# Side-chain replacements in an antibody against beta-phosphoglucomutase

The target was Streptococcus beta-phosphoglucomutase, an enzyme that interconverts glucose phosphates, and the sequence used may cover just one domain. The site was a largely helical surface with charged and nonpolar side chains close together.

Target sequence: MKGFLFDLDGVIADTASYHFAAWQKLVASHFQKSLPNKLEEATKGVSREDSLKVILNYLNISVTEDEFQKLLDEKISYTLLLWRD

Starting antibody Fv: VH: QVQLQQSGAELVRPGTSVKMSCKAAGYTFTDNDMGWIKQRPGHGLEWIGDIKPKNGKTNYNEKFKVKATLTADTSSVTAYMQLSSLTSEDSAIYYCTRVMSGGFDYWGQGTLVTVSA VL: DIVMTQSPSSLAMSVGQKVTLSCKSSQSLYDEKDPINDLAWYQQKPGQSPKMLVYFVPIRASGVPDRFIGSGSGTDFTLTISSVQAEDLADYFCQQSLGGRVTFGAGTKLELK

Here is the predicted structure of the unmutated complex.
Amino acid sequence: MKGFLFDLDGVIADTASYHFAAWQKLVASHFQKSLPNKLEEATKGVSREDSLKVILNYLNISVTEDEFQKLLDEKISYTLLLWRD
Amino acid sequence: QVQLQQSGAELVRPGTSVKMSCKAAGYTFTDNDMGWIKQRPGHGLEWIGDIKPKNGKTNYNEKFKVKATLTADTSSVTAYMQLSSLTSEDSAIYYCTRVMSGGFDYWGQGTLVTVSA
Amino acid sequence: DIVMTQSPSSLAMSVGQKVTLSCKSSQSLYDEKDPINDLAWYQQKPGQSPKMLVYFVPIRASGVPDRFIGSGSGTDFTLTISSVQAEDLADYFCQQSLGGRVTFGAGTKLELK
Repeated sequence: MKGFLFDLDGVIADTASYHFAAWQKLVASHFQKSLPNKLEEATKGVSREDSLKVILNYLNISVTEDEFQKLLDEKISYTLLLWRD
Repeated sequence: QVQLQQSGAELVRPGTSVKMSCKAAGYTFTDNDMGWIKQRPGHGLEWIGDIKPKNGKTNYNEKFKVKATLTADTSSVTAYMQLSSLTSEDSAIYYCTRVMSGGFDYWGQGTLVTVSA
Repeated sequence: DIVMTQSPSSLAMSVGQKVTLSCKSSQSLYDEKDPINDLAWYQQKPGQSPKMLVYFVPIRASGVPDRFIGSGSGTDFTLTISSVQAEDLADYFCQQSLGGRVTFGAGTKLELK
């Protein structure tokens, strides 16, 4: 059982696998689409901003700057939810 | 910034061998395979093979399986290709490339090999 | 091996024109289990090494201008340059790596008038 971010003194013993899973859940929720597993490498070790650009380019979806920022913030929430389990 | 710095041009005789190098910088060398591409003027691009620096495993194009030997040295952060039994058909520019899922995202500047009788 | 056929072999265009380059594969490059097309596009300017423009069509590589647009699926792919610039003088190659074996198209030479 993994702890919350706050309980680890701002340091999470997180695993990289949760980052791509969070993107997959965000995309399913917002766009009712799936991300191919092969895209994981393209987002690994890349900023949240650049990862979202790759994802939106794959999906052929344009968003406003405000929508872009909201998606970035929501991705953090999905990452936290996956860590609870 | 990712950089692949290749060794200098080679002028060699038929029947000899040549070994060229590709020094990587700006990323974790063991995270990506290293690919090698041959280009002759007017003949486009030919994939030679790739190597996993982490364990030395290779994947060769069958056409080059006898011609080329790929190695990597993690301590010097350098990949190597040796070409054996050189003929005029081996005169080309040889590129090293960083392999990513879906393509080759960074290329060295190329090593020109000229095989002259 | 999967044969990659590019057309035209060359063309000449004026700055500002739309260019469409074709690449056809002898087998489908679409992975139904992991829905992606394993096709990339490269630009090679005279005297330079190739540069990746597009991978897993239609994803544009980092730092590549928005005018470069990859499209297509299965066996038929295009690279569109929406408004050609002077610096786009180059050879353009498509590439597949399905099954871990890599082949390139013969290239399209883009010349500017």

Binder residues carry H: or L: for the heavy or light chain, and target residues have no prefix. Numbering is sequential along each chain and follows no antibody scheme. All complexes were computer models, so both contacts and binding outcomes were predicted, not measured.

At the start, CDR-L1 lay against P36 through L39, with a salt bridge from L:D31 to K38. L:F56 touched K38, framework residue L:Y55 touched A42, and L:I59 rested on L39, V54 and Y58. H:S101 hydrogen bonded to K38 and E41. Each candidate was compared with the reference, meaning the best design up to that point.

## H:G103N

With H:G103N in CDR-H3, the candidate came out ahead in the prediction. Neither glycine nor asparagine kept a steady contact with the target. Elsewhere, H:M100 began to pack against E41 and A42, L:D38 gained a salt bridge to K38, and H:S101 lost its packing against E41. Replacing a flexible glycine may have changed how the loop sat, an indirect effect. H:G103N was carried forward.

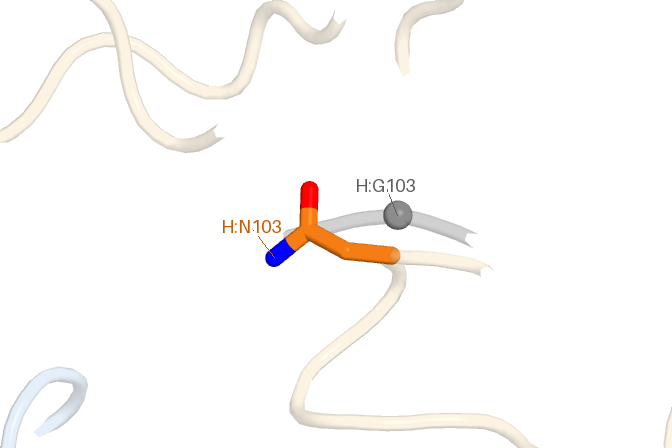
H:G103N is shown with the old side chain gray and the new one orange; target residues, blue in close-ups, are too distant to appear here. Only one of the repeated predictions is pictured each time, with dashes for its possible hydrogen bonds; some don't hold up in repeat predictions, and the text doesn't count them.

## H:M100R + H:S101R

The CDR-H3 pair H:M100R + H:S101R fell far behind in the prediction. In the reference, methionine lay against E41 and A42, and serine hydrogen bonded to E41. Arginine might seem a natural partner for that glutamate, but the candidate could not be placed reliably on the target. Two long, positive side chains may have been hard to fit near K38 and K44.

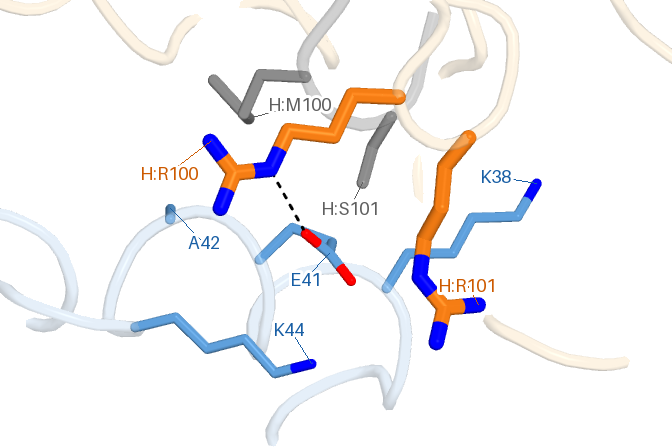
H:M100R + H:S101R is shown with target K38, E41, A42 and K44.

## L:D34H + L:I36N

The prediction put L:D34H + L:I36N, both in CDR-L1, far behind the reference. The aspartate had hydrogen bonded to the backbone of N37 and K38, while the isoleucine had packed against P36, K38 and L39. No dependable binding arrangement emerged. Either the loss of the carboxylate or the arrival of a polar group at a packing position could have been responsible.

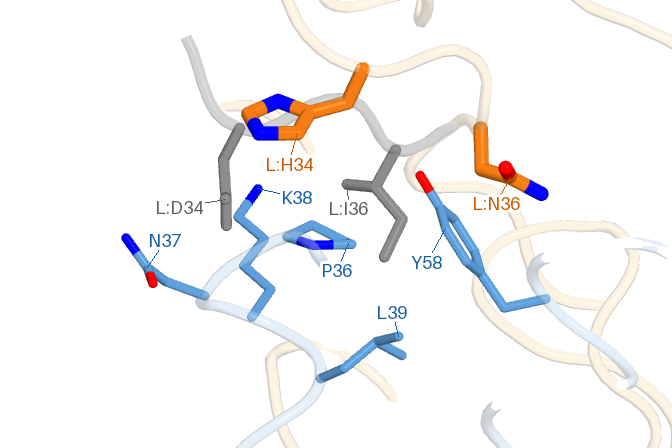
L:D34H + L:I36N is overlaid on the reference pose beside target P36, N37, K38, L39 and Y58.

## H:S101R + L:Y55V

Combining H:S101R + L:Y55V also left the candidate far behind. Serine had supplied hydrogen bonds to E41 and tyrosine had covered A42, but the new complex was too uncertain to assign contacts. One side chain grew while the other shrank, and this candidate could not separate crowding from lost packing.

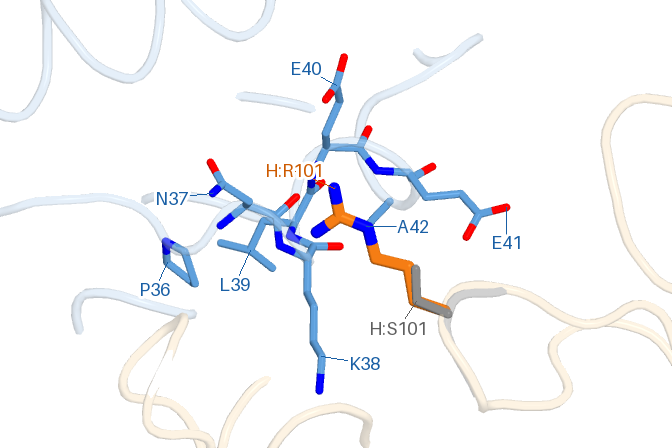
H:S101R is overlaid on the reference pose beside target residues P36 through A42.

## L:D38W + L:Y55W

The double tryptophan candidate, L:D38W + L:Y55W, trailed by a wide margin in the prediction. It gave up the charge that paired L:D38 with K38 and enlarged the ring next to A42. The model found no convincing placement, so lost charge pairing and excess bulk both remained plausible causes.

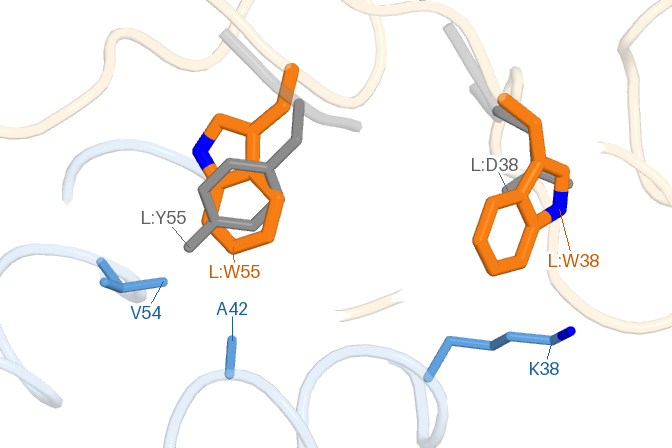
L:D38W + L:Y55W appears with target K38, A42 and V54.

## H:S101Q + L:R60Y

H:S101Q + L:R60Y came out far behind. Previously, H:S101 had bonded to E41, and L:R60 in CDR-L2 had bonded through its backbone to N57. Tyrosine could in principle keep a backbone bond, whereas glutamine would push its polar group farther out than serine. Without a trustworthy pose, however, neither replacement could be singled out.

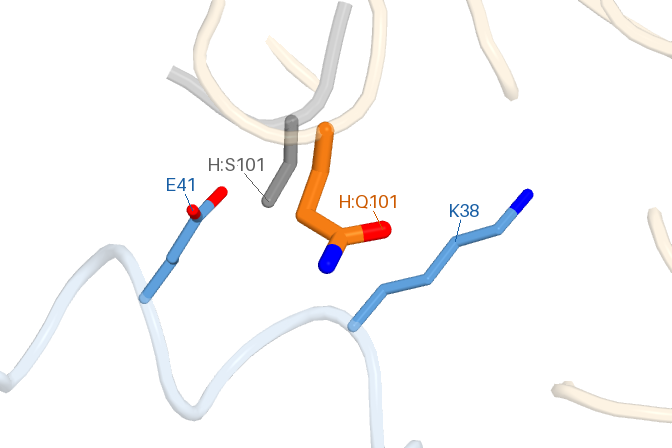
H:S101Q is drawn beside target K38 and E41.

## H:N32F + L:I36V

H:N32F + L:I36V moved ahead in the prediction. In CDR-H1, the asparagine's hydrogen bond to E41 gave way to phenylalanine packing against E41 and K44. Charged side chains have nonpolar stems, which can offer a ring a suitable surface. In CDR-L1, the smaller valine kept the contact with P36 but let go of K38 and L39.

In addition, H:D31 reached K44, L:F56 reached L39, and H:S101 picked up a hydrogen bond to the K38 backbone. The gain belonged to the pair, and both replacements entered the reference.

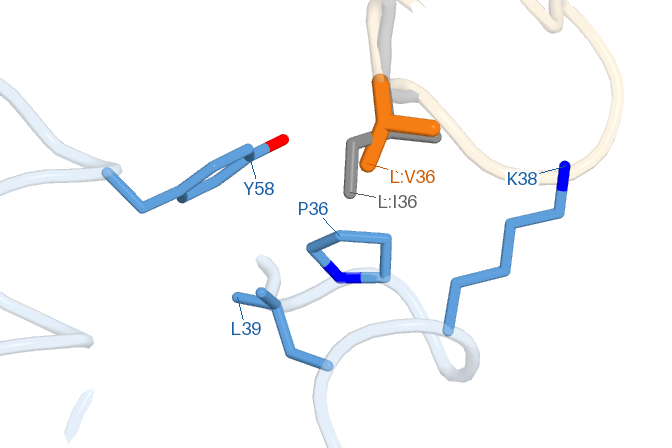
L:I36V is shown with target P36, K38, L39 and Y58.

## H:S101R

On its own, H:S101R landed far behind the new reference. Serine had bonded to the K38 backbone and had engaged E41 through both its backbone and its side chain. With arginine, no reliable complex was predicted. This replacement was therefore enough for a large loss. Since the glutamine candidate had also trailed, the likely reading was that the position had room for only a small polar group.

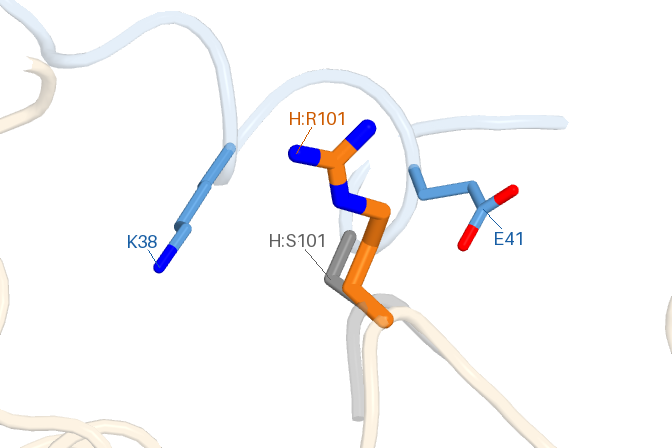
H:S101R appears next to target K38 and E41.

## L:Y55S

The framework replacement L:Y55S dropped far behind in the prediction. Tyrosine had packed against A42, and the serine candidate had no well-defined position on the target. Alanine projects very little, so the binder probably needed a ring's reach to meet it. The earlier valine and tryptophan candidates were compatible with a narrow size preference, although each carried a second change.

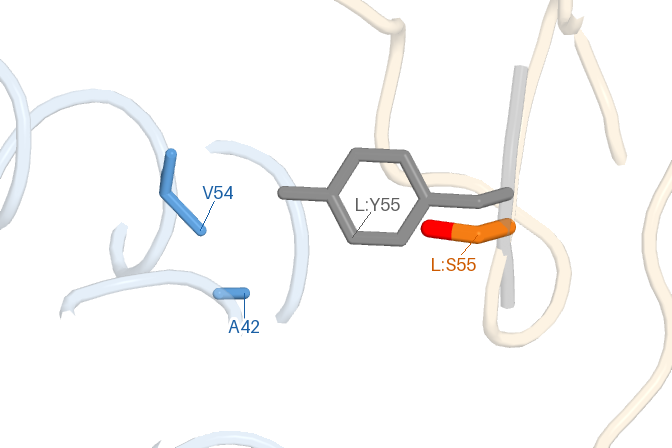
L:Y55S is drawn with target A42 and V54.

## L:D34E

L:D34E came out about level with the reference. Like aspartate, glutamate packed against P36, N37 and K38 and hydrogen bonded to the backbone of the latter two. The carboxylate apparently did the same job on a longer stem. Contacts from L:V36 to P36 and from L:I59 to N57 disappeared at little evident cost. The reference stayed unchanged.

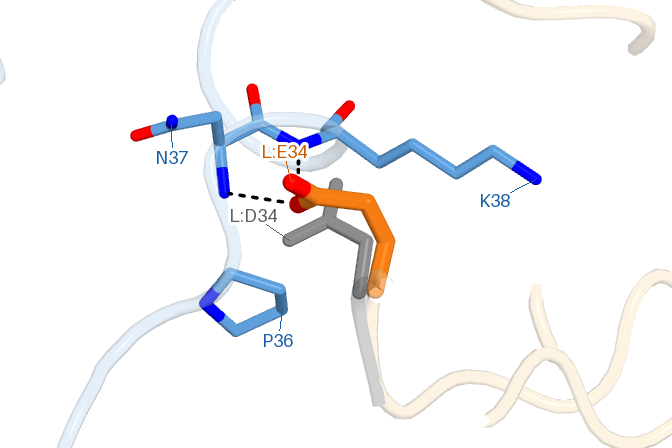
L:D34E is shown beside target P36, N37 and K38.

## L:D34E + L:I59V

The candidate with L:D34E + L:I59V came out behind. Glutamate again preserved the aspartate's contacts. In CDR-L2, isoleucine had touched V54, N57 and Y58, whereas valine reached only N57 and Y58. Because L:D34E alone had been neutral, the comparison pointed to L:I59V in this setting, perhaps through lost nonpolar contact with V54. The pair was not kept.

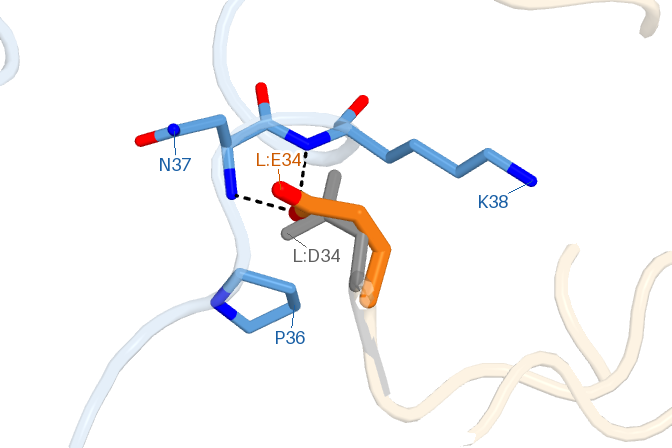
L:D34E, from the pair with L:I59V, appears with target P36, N37 and K38.

## L:D34E + L:Y55F

The prediction placed L:D34E + L:Y55F ahead. Glutamate held the same contacts as aspartate, while phenylalanine kept the tyrosine's contact with A42 and added V54. Given the level outcome of L:D34E alone, the gain most likely came from L:Y55F. Removing the hydroxyl while retaining the ring may have suited these two nonpolar residues. Both replacements were carried forward.

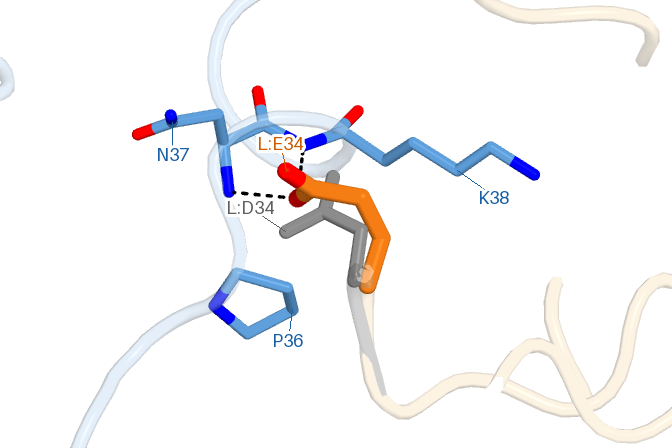
L:D34E, from the pair with L:Y55F, appears with target P36, N37 and K38.

## L:I59V

Against this reference, L:I59V finished roughly even in the prediction. Isoleucine had packed against V54 and Y58, and valine kept both while also touching N57. The same replacement had been costly when it lost V54, which suggested that its effect depended on its surroundings, now including L:F55. Isoleucine was retained.

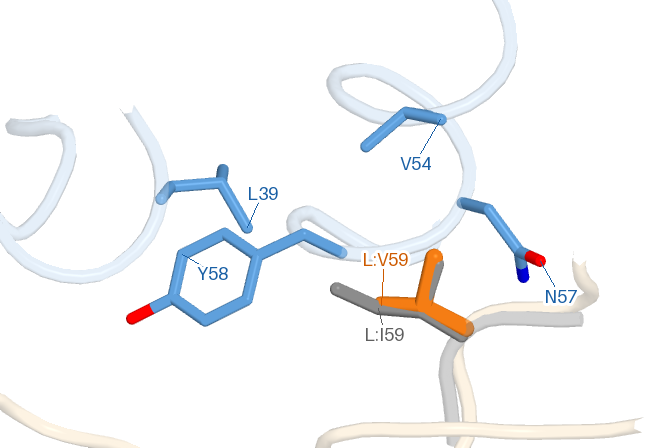
L:I59V is drawn among target L39, V54, N57 and Y58.

## L:E34T

L:E34T put the candidate far behind. Glutamate had packed along P36, N37 and K38 and bonded to the target backbone, but threonine retained only packing against K38. H:D31 also lost touch with K44. Both acidic residues had served here, so the short, branched, neutral threonine probably lacked the reach or the carboxylate needed for those hydrogen bonds.

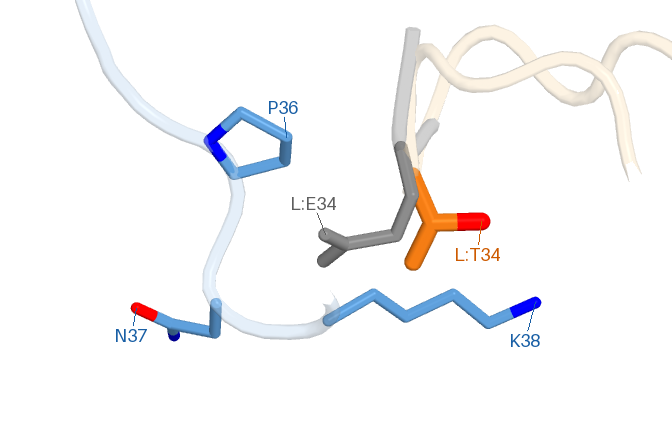
L:E34T is shown with target P36, N37 and K38.

## L:D38W + L:F56Q

With L:D38W + L:F56Q, the candidate lagged far behind in the prediction. The aspartate had formed a salt bridge to K38, and the phenylalanine had lain against K38 and L39. No credible pose remained. Removing both a charge partner and a packing partner of K38 was a plausible cause, though their shares could not be separated.

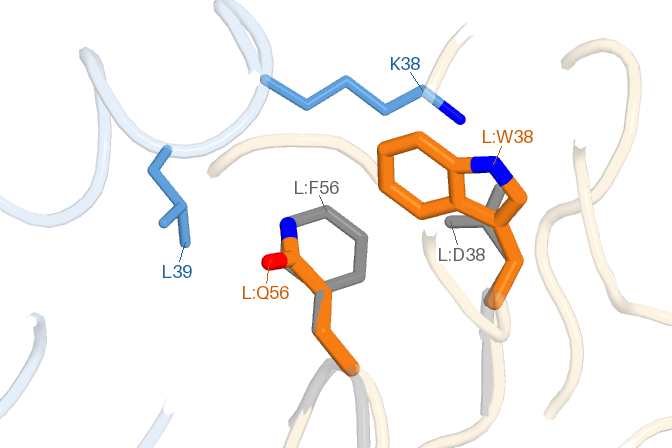
L:D38W + L:F56Q is overlaid on the reference pose beside target K38 and L39.

## L:V36I + L:I59V

L:V36I + L:I59V ended up behind the reference. L:V36 had only grazed P36, K38 and Y58, and isoleucine packed against all of them. L:V59 kept the contacts with V54 and Y58. However, L:F55 lost V54 and L:F56 lost L39. Since L:I59V alone had been level, the comparison implicated L:V36I, at least in this combination. Closer packing at one position may have held the nearby rings away from the target.

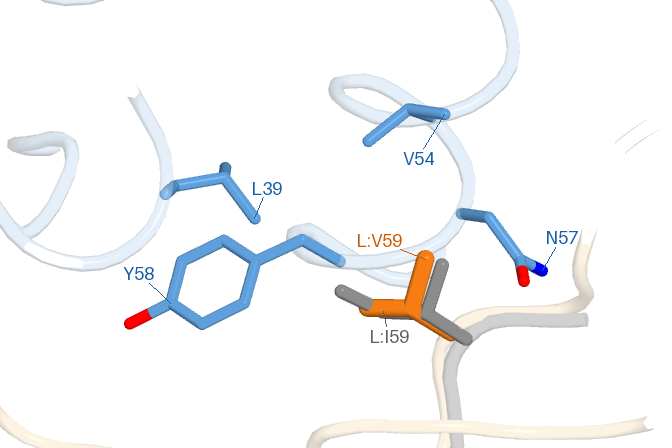
L:I59V, from the pair with L:V36I, appears with target L39, V54, N57 and Y58.

## H:N32F + H:G103N + L:D34E + L:I36V + L:Y55F

The best design overall carried these five replacements and came out far ahead of the starting antibody in the prediction. Its interface was modelled with moderate confidence.

Final sequence: VH: QVQLQQSGAELVRPGTSVKMSCKAAGYTFTDFDMGWIKQRPGHGLEWIGDIKPKNGKTNYNEKFKVKATLTADTSSVTAYMQLSSLTSEDSAIYYCTRVMSGNFDYWGQGTLVTVSA VL: DIVMTQSPSSLAMSVGQKVTLSCKSSQSLYDEKEPVNDLAWYQQKPGQSPKMLVFFVPIRASGVPDRFIGSGSGTDFTLTISSVQAEDLADYFCQQSLGGRVTFGAGTKLELK

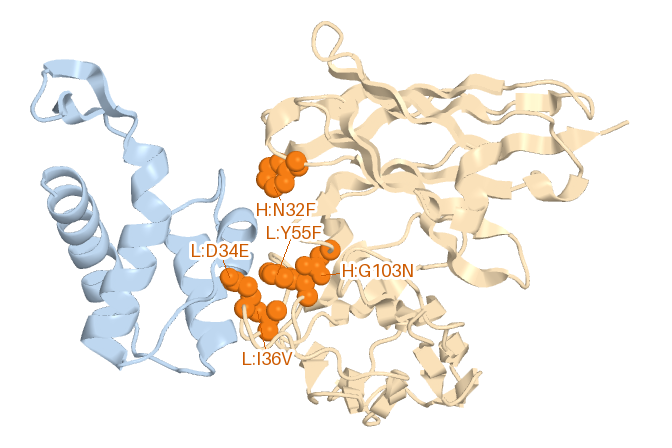
The whole final complex is shown with the target pale blue, the binder pale orange and the side chains that differ from the start as orange spheres.

## What the predictions favored

Around K38, the predictions favored acidic side chains supported by aromatic packing. L:D31 and L:D38 supplied salt bridges, L:F56 covered K38 and L39, and either L:D34 or L:E34 bonded to the backbone of N37 and K38.

The patch formed by A42, V54 and Y58 was best served by nonpolar partners, with a phenyl ring at L:F55 and a branched aliphatic side chain at L:I59, where valine was tolerated only in some settings. The backbones of L:P35 and L:R60 added hydrogen bonds to Y58 and N57, respectively. Near E41 and K44, the favored arrangement combined the small, polar H:S101 with packing from H:M100, H:F32 and H:D31. H:N103 appeared to help indirectly, and the compact L:V36 may have left room for neighboring rings to settle.

The clearest things to avoid were arginine in place of H:S101, threonine in place of the acidic L:E34, and serine in place of the ring at light-chain position 55. Tryptophan in place of L:D38 and glutamine in place of L:F56 also looked unfavorable in the predictions, although they were tried only in pairs.